# Reading a Nanobody Interface, One Swap at a Time

The target is an immunity protein 35 domain-containing protein from Chryseobacterium.

Target sequence: MLNNEKMDKIAERYVKKISENINVELIIPNDVIIDKSYGRIYFYGAKDYKKHRLAGNGPFLVRNDTGIVIPFGTAMDVDYYIKGYEDGTWKPASYGVWDPN

Starting binder, a nanobody (both chains are numbered sequentially): QVQLVESGGGLVQAGASLRLSCAASGSYDKSYSHSYGWYRQAPGKQRELVAAIFDRTGIPNYADSVKGRFTISRDRAKNMVYLQMNSLKPEDTAVYYCNFKEYFRTGTESSWGQGTQVTVSS

Folding the sequences together gives this model.
């Protein structure tokens, strides 16, 4: 099982990859991270949000067993995705899932 | 408990602008982080996120459907949350709800306003 430090590093790598693709500096606020028995859920946004109005920057889960990143959507509240993921009523699109290995 | 009261809805033509306001009051455990947001629900659809803003950092996020058209903002001194809606389209027609969300270590909890109707005619 990955510890919090390793999951946080994966989260930073994921967000850095997005940041480079869109050419916008991004940050992960550290005070809204949600701990689950299966991993950690993170949010992110533009560092200079007055210059950059992001859309589609939904929260994402880093799995503690594999380090795989599961992006949630932005169309619904985060609780919709958490509940749906946990009870199997929502699944991520396979092309959005990121394996950091 | 946090109470939320929305205002500013109405009937407008496509292409028009509206500004929604949400007055927040009451108390919550300030040791937890929180966000304010706007959600909307059209007839026959699920309630969806429009925009949210983390109170401490001011970082916003937006649904793809409102990209570039809507702006969420926070007035901490007046305890107000705003949604500036520009270039309105008929598909923006919905009841808009103000949301307050607390972030606990293992989950979240929300408080909701009663909603304000926005109708955009073509």
């Amino acid at each position: 099982m990955l510890n919090n430090e390793k999951m946080d590093k994966i989260a930073e790598r994921y967000v850095k990859k997005i940041s480079e693709n869109i050419n916008v500096e991004l940050i992960i606020p550290n005070d809204v991270i949600i701990d689950k028995s299966y991993g950690r859920i993170y949010f992110y946004g533009a560092k200079d949000y007055k210059k950059h109005r992001l859309a589609g920057n939904g929260p994402f889960l880093v799995r503690n067993d594999t380090g795989i990143v599961i992006p949630f959507g932005t169309a619904m509240d985060v609780d919709y995705y958490i509940k749906g993921y946990e009870d199997g009523t929502w699944k991520p699109a396979s092309y959005g899932v990121w394996d950091p290995n | 408990q946090v109470q939320l009261v929305e205002s500013g809805g109405g009937l407008v033509q496509a292409g028009a602008s509206l500004r929604l306001s949400c007055a927040a009051s009451g108390s919550y455990d300030k040791s937890y982080s929180h966000s304010y947001g706007w959600y909307r629900q059209a007839p026959g659809k699920q309630r969806e996120l429009v925009a949210a803003i983390f109170d401490r950092t001011g970082i916003p996020n937006y649904a793809d459907s409102v990209k570039g058209r809507f702006t969420i903002s926070r007035d901490r001194a007046k305890n107000m949350v705003y949604l500036q809606m520009n270039s309105l389209k008929p598909e923006d027609t919905a009841v808009y709800y103000c949301n307050f969300k607390e972030y606990f270590r293992t989950g979240t909890e929300s408080s909701w306003g009663q909603g304000t109707q926005v109708t955009v005619s073509s």

Every structure and every outcome described here is computed by a model; none has been measured in an experiment.

## CDR2 near Y49 and N57, CDR3 near I34

A change is made to the binder: T57->I and G58->D, neighbours in CDR2. The predicted outcome for binding is a steep decline. In the starting design, which serves as the first baseline, both residues only graze the target's Y49. In the mutant, the model can no longer place either one with confidence. Swapping glycine for aspartate adds both bulk and charge, which may suit this spot poorly, but the two swaps are not separated. The baseline stands.

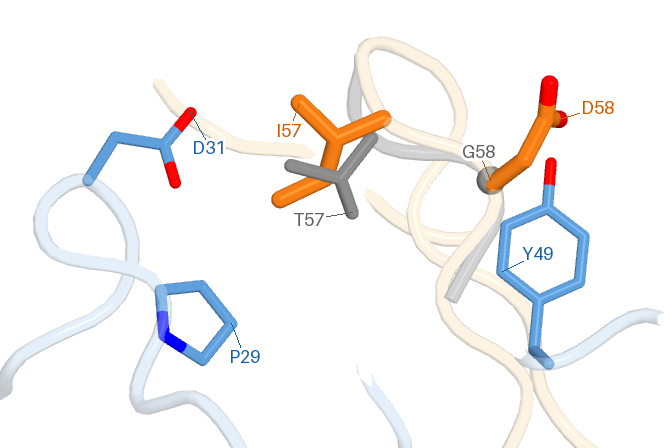
Binder swaps T57->I and G58->D near target residues P29, D31 and Y49, with the old side chains in gray, the new in orange and the target in blue; the mutant is laid onto the earlier pose. Each close-up shows one of several predicted models, with close polar atoms joined by dashes; the discussion ignores those that don't recur across predictions.

The next mutant carries G107->I, in CDR3. Its predicted binding falls far short of the baseline's. G107 lightly touches the target's I34, a strand residue, and the isoleucine that replaces it has no reliable placement. Since this is a single swap, the loss belongs to it. The likely reason is size: a branched side chain now has to fit where there was none. The starting design remains the baseline.

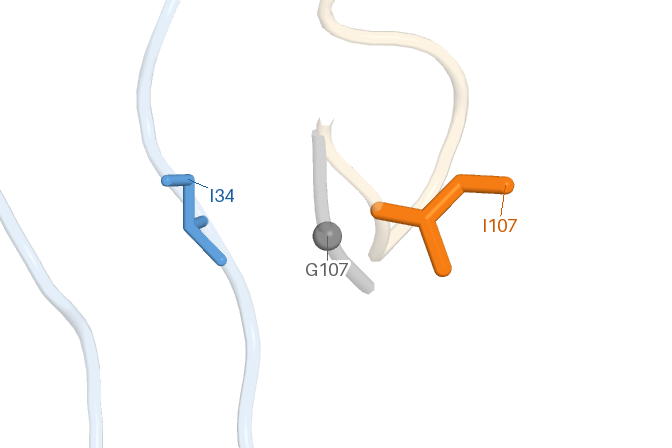
The G107->I swap beside target residue I34, laid onto the earlier design's pose.

Now N61->S, at the end of CDR2; relative to the baseline, predicted binding deteriorates. N61 makes slight contact with the target's N57. The serine still brushes N57 and reaches T74 as well, so the contacts do not explain the loss. Serine is shorter and lacks asparagine's amide, which may matter here. N61 is kept.

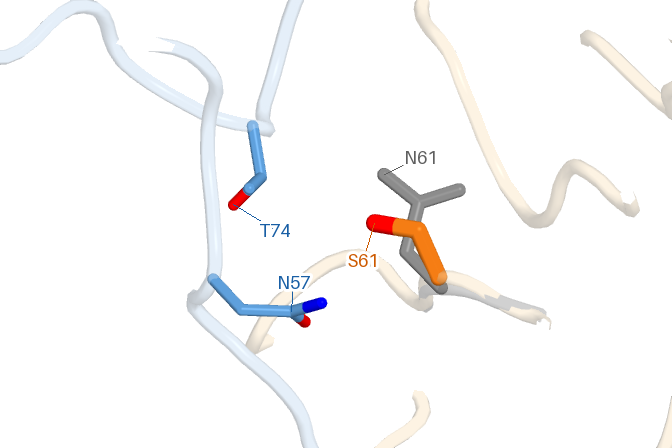
The N61->S swap, with target residues N57 and T74.

A change is made to the binder: P60->I in CDR2 and F104->L in CDR3. The predicted outcome for binding is a large improvement, and both swaps are carried forward into a new baseline. P60 rests against the target's Y49. I60 keeps that greasy contact, and its backbone adds a hydrogen bond to N57. Position 104 has no steady contact with the target before or after. Nearby, I59 now reaches P29 and N61 settles against N57, while D64 loses its hydrogen bond to the backbone of G56 and K101 loses its packing on V78. Isoleucine lacks proline's ring, which may give the backbone more freedom to bond, but the share owed to F104->L is unknown.

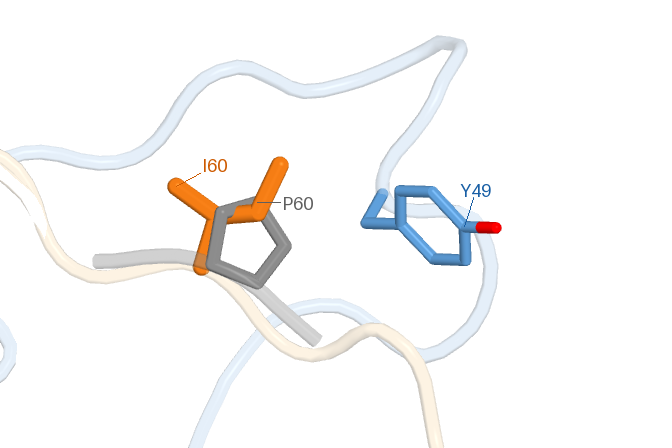
The P60->I swap against target residue Y49.

The mutant with N61->D and G107->N comes next. Its predicted binding trails the new baseline's by a wide margin. N61 had been sitting against the target's N57, and G107 had been skimming I34; neither replacement is placed with confidence. Aspartate brings a negative charge and asparagine brings bulk, and either could be at fault. The baseline is unchanged.

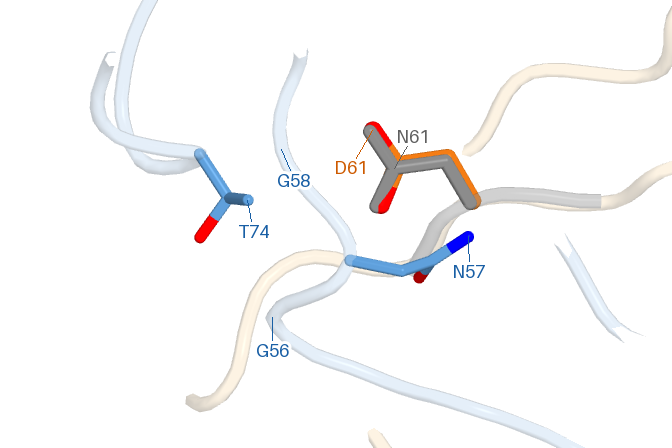
The N61->D swap near target residues G56, N57, G58 and T74, laid onto the earlier design's pose.

## Y103, CDR1 at D31, and T108 at D79

Now Y103->R, in CDR3; relative to the baseline, predicted binding deteriorates sharply. Y103 lays its aromatic ring against the target's V32 and F43. The arginine that takes its place has no dependable position. A charged side chain is probably a poor partner for this greasy patch, and here the swap stands alone, so the loss is its own. Y103 stays.

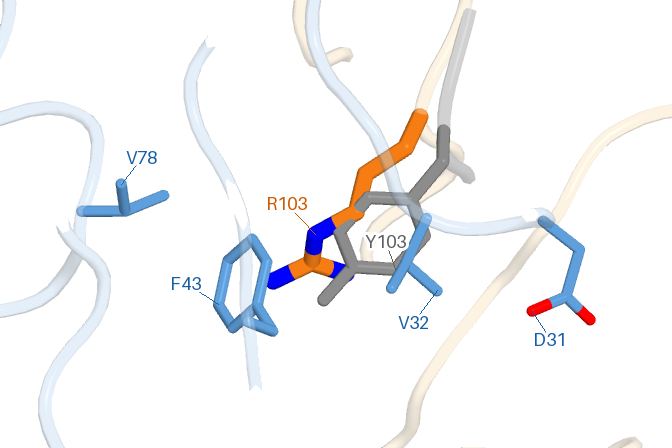
The Y103->R swap, with target residues D31, V32, F43 and V78.

A change is made to the binder: S33->G in CDR1 and E109->G in CDR3. The predicted outcome for binding is essentially no change. S33 hydrogen-bonds to D31 of the target, both to its side chain and to its backbone. G33 has no side chain to do this, but its backbone pairs with the backbone of D31 instead. E109 has no steady contact in either form. Elsewhere, K101 packs on V78 and Y103 gains I34. The new backbone pairing may make up for the lost serine contacts. Neither swap is carried forward.

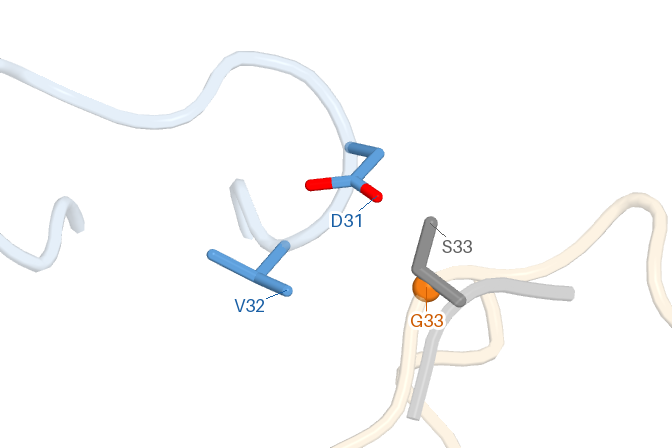
The S33->G swap at target residues D31 and V32.

The T108->D mutant changes the far end of CDR3. Its predicted binding drops far below the baseline's. T108 packs on the target's I34 and hydrogen-bonds to D79, a helix residue. Aspartate cannot be placed with confidence. Charge offers a simple explanation: the swap sets one acid facing another, and like charges repel. T108 is retained.

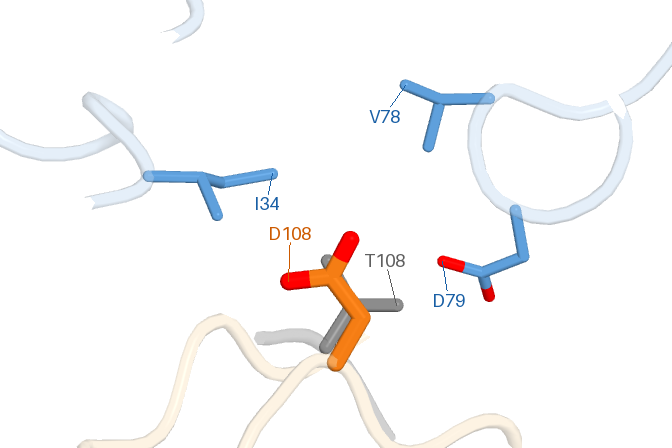
The T108->D swap near target residues I34, V78 and D79, laid onto the earlier design's pose.

## CDR2 beside F43 and N57, CDR3 at D35

Now T57->I with N61->F, both in CDR2; relative to the baseline, predicted binding deteriorates. I57 keeps T57's packing on the target's P29. F61 keeps N57 and adds F43. D64 and K101 also pick up contacts, with the backbone of G56 and with V78, while R56 loses its packing on D31. The contacts gained outnumber those lost, so they do not explain the result. It is a useful caution that more contact need not mean better predicted binding. Both swaps are dropped.

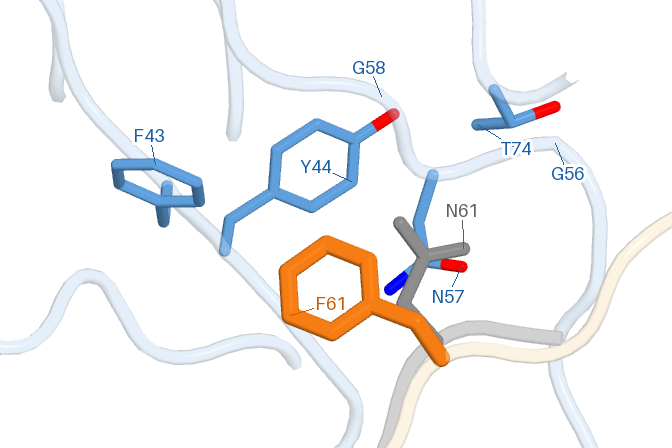
The N61->F swap among target residues F43, Y44, G56, N57, G58 and T74.

A change is made to the binder: G58->W in CDR2 and R105->L in CDR3. The predicted outcome for binding is a severe decline. G58 grazes the target's Y49, while the backbone of R105 pairs with the backbone of D35. Neither new residue has a trustworthy placement. Tryptophan is the largest side chain and replaces the smallest residue, so crowding is plausible, but leucine's part cannot be separated out. The baseline holds.

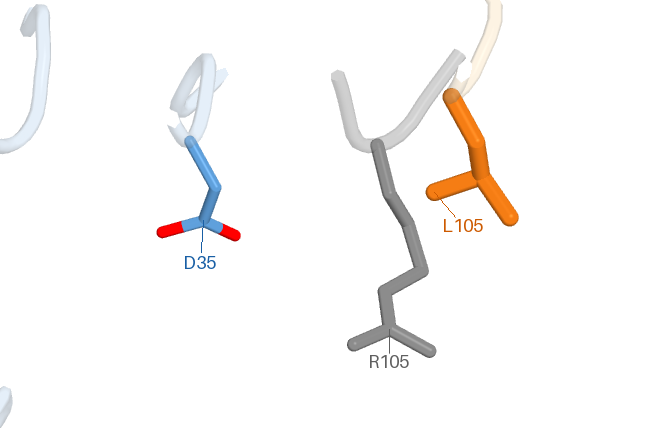
The R105->L swap at target residue D35.

## CDR1 at D31, CDR3 at I34 and K36

The next mutant pairs S33->G in CDR1 with D55->E in CDR2. Its predicted binding surpasses the baseline's, and both swaps are carried forward. As before, G33 trades the serine's hydrogen bonds for backbone pairing with the target's D31. Position 55 has no steady contact in either form, and its negative charge is kept. Around them, R56 gains a hydrogen bond to N30, T57 packs on I27, and D64 bonds to the backbone of G56. These gains may account for the improvement, though they cannot be assigned to one swap.

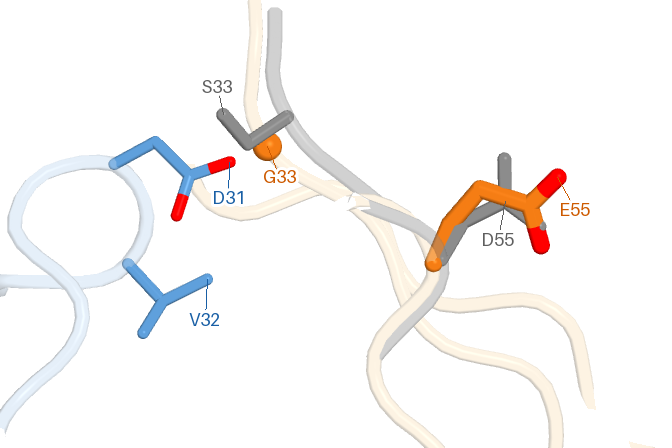
The S33->G and D55->E swaps, with target residues D31 and V32.

Now G107->S, in CDR3; relative to the baseline, predicted binding improves, and the serine is carried forward. Like the glycine, it only skims the target's I34, so the contacts do not show where the gain comes from. Serine is small and polar, and it seems to fit where the bulkier isoleucine did not.

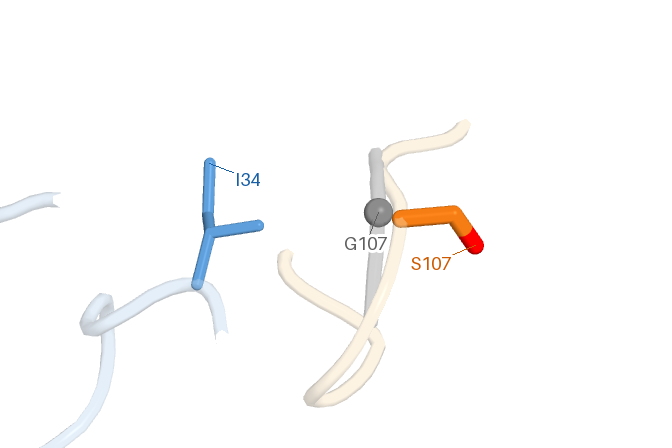
The G107->S swap beside target residue I34.

A change is made to the binder: T106->S, also in CDR3. The predicted outcome for binding is almost no change. Position 106 bonds to the target's K36 through its backbone, and that bond survives. Because the side chain is not what makes this contact, trimming it probably costs little. The threonine stays in the baseline.

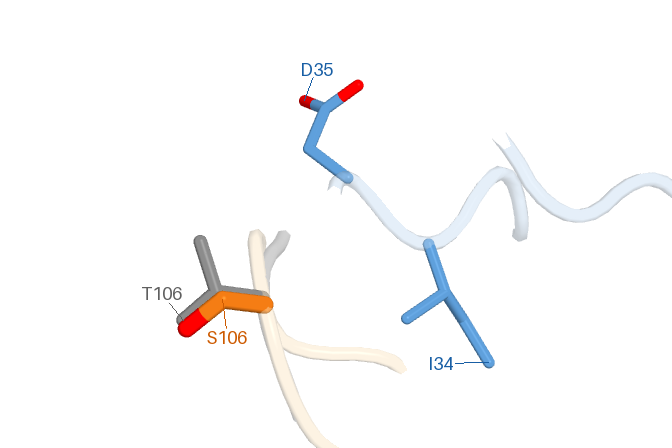
The T106->S swap near target residues I34 and D35.

## F54 and Y103 beside V32 and F43, and position 60 at Y49

The mutant with F54->D and N61->S changes CDR2 twice. Its predicted binding lags far behind the baseline's. F54 packs on the target's V32 and F43, and N61 packs on N57; both replacements lack a confident position. Putting an acid where an aromatic ring met greasy residues is a likely cause, although N61->S also ranked worse by itself in the starting design. The baseline stands.

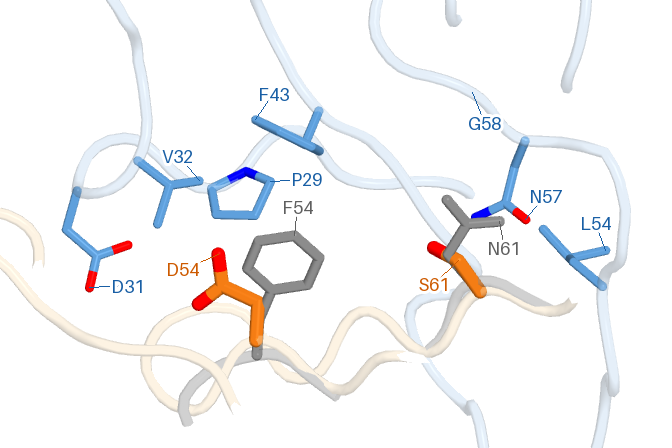
The N61->S and F54->D swaps near target residues P29, D31, V32, F43, L54, N57 and G58, laid onto the earlier design's pose.

Now G33->F in CDR1 with Y103->L in CDR3; relative to the baseline, predicted binding deteriorates badly. G33 pairs with D31 through its backbone, and Y103 packs on V32, I34 and F43. The model is unsure of both new side chains. Phenylalanine adds bulk at 33, while leucine is greasy but has no aromatic ring. Either could be responsible. Neither is kept.

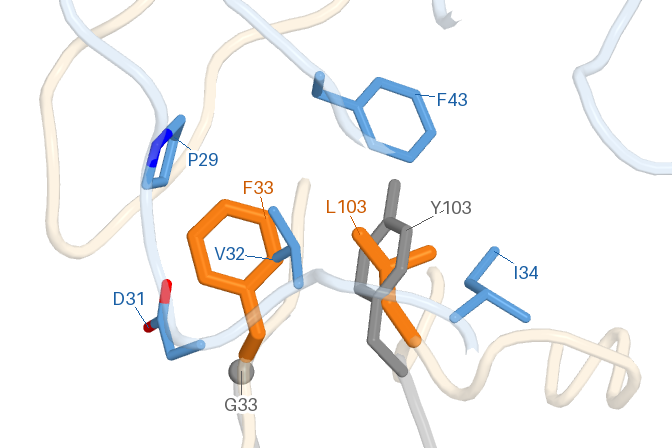
The Y103->L and G33->F swaps near target residues P29, D31, V32, I34 and F43, laid onto the earlier design's pose.

A change is made to the binder: Y103->F, by itself. The predicted outcome for binding is roughly no change. F103 keeps all three of the tyrosine's partners, V32, I34 and F43, and Y62 gains backbone pairing with L54. The only thing removed is a hydroxyl, which suggests that the ring matters more than the polar group. The tyrosine stays in the baseline.

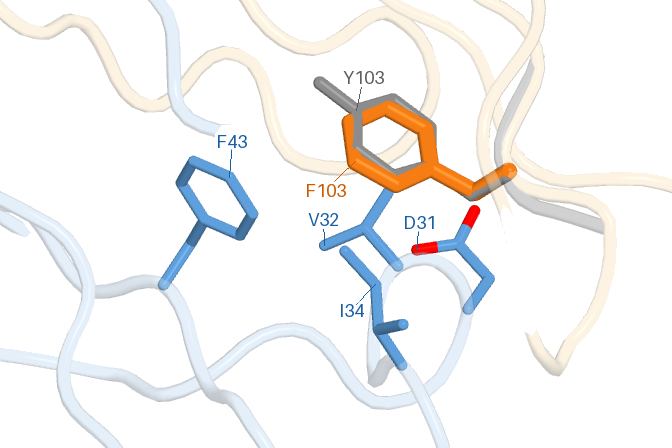
The Y103->F swap against target residues D31, V32, I34 and F43.

The mutant carrying F54->Y and N61->D returns to CDR2. Its predicted binding is far weaker than the baseline's. The packing of F54 on V32 and F43, and of N61 on N57, gives way to side chains with no confident placement. The tyrosine adds a hydroxyl and the aspartate a negative charge; which of them does the harm is not resolved. Both are set aside.

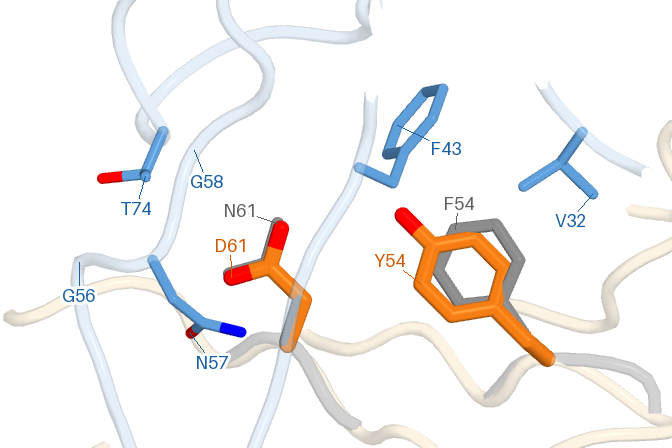
The F54->Y and N61->D swaps near target residues V32, F43, G56, N57, G58 and T74, laid onto the earlier design's pose.

Now I60->L, in CDR2; relative to the baseline, predicted binding holds about level. L60 still packs on Y49, and its backbone still bonds to N57. The two side chains are similar in size and equally greasy, which fits the result. Isoleucine is kept.

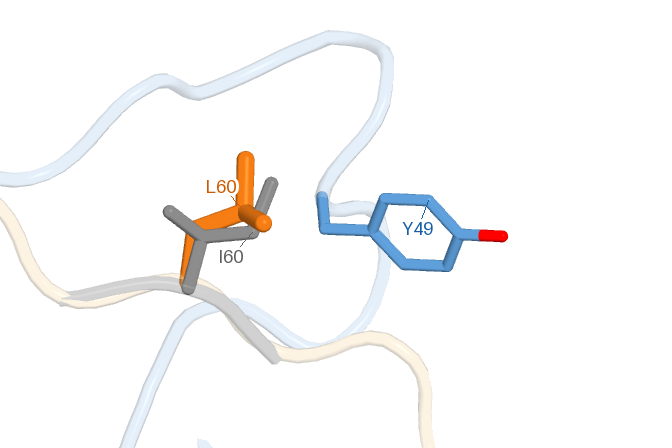
The I60->L swap against target residue Y49.

The best design overall is therefore the baseline set by G107->S. It carries S33->G, D55->E, P60->I, F104->L and G107->S, and it is predicted to bind far better than the starting design.

Final binder: QVQLVESGGGLVQAGASLRLSCAASGSYDKSYGHSYGWYRQAPGKQRELVAAIFERTGIINYADSVKGRFTISRDRAKNMVYLQMNSLKPEDTAVYYCNFKEYLRTSTESSWGQGTQVTVSS

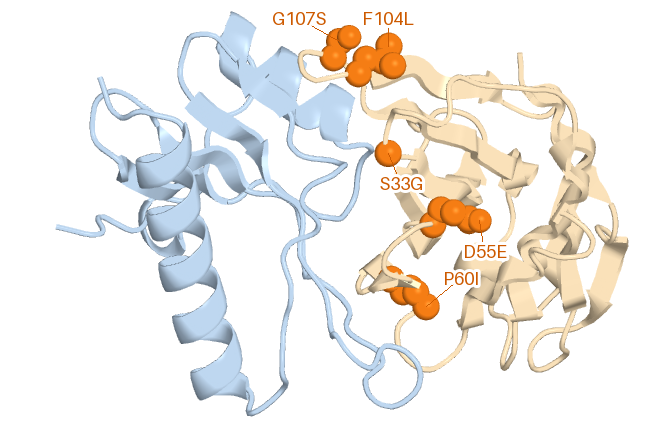
The whole final complex, with the target in pale blue, the binder in pale orange and the side chains that differ from the start as orange spheres.

## What this target wants from a binder

The predictions favor an aromatic ring at 103, against the target's V32, I34 and F43. Tyrosine and phenylalanine serve about equally, arginine fails clearly, and leucine fails in company with another swap. F54 shares that patch and is best left alone, though its replacements were only tried alongside changes at N61.

At 60, a greasy, unbranched or branched side chain such as leucine or isoleucine suits Y49, with the backbone bonding to N57. N61 is best kept as asparagine: serine alone does worse, and mutants with aspartate or phenylalanine there also lose ground.

In CDR3, T108 should stay uncharged beside D79, since aspartate is strongly disfavored. Position 107 accepts serine but not isoleucine. Position 106 tolerates serine or threonine, because its backbone makes the contact. Glycine at 33 is compatible with good predicted binding through its backbone, but its own contribution is not isolated.

The binder's R56 and K101 form salt bridges with the target's acids, R56 with D31 and K101 with D77 and D79. Neither was varied, but keeping those positive charges is sensible. What to avoid, then, is acid facing the target's acids, charge on the V32 and F43 patch, and, more tentatively, bulk at the small positions 33, 58 and 107.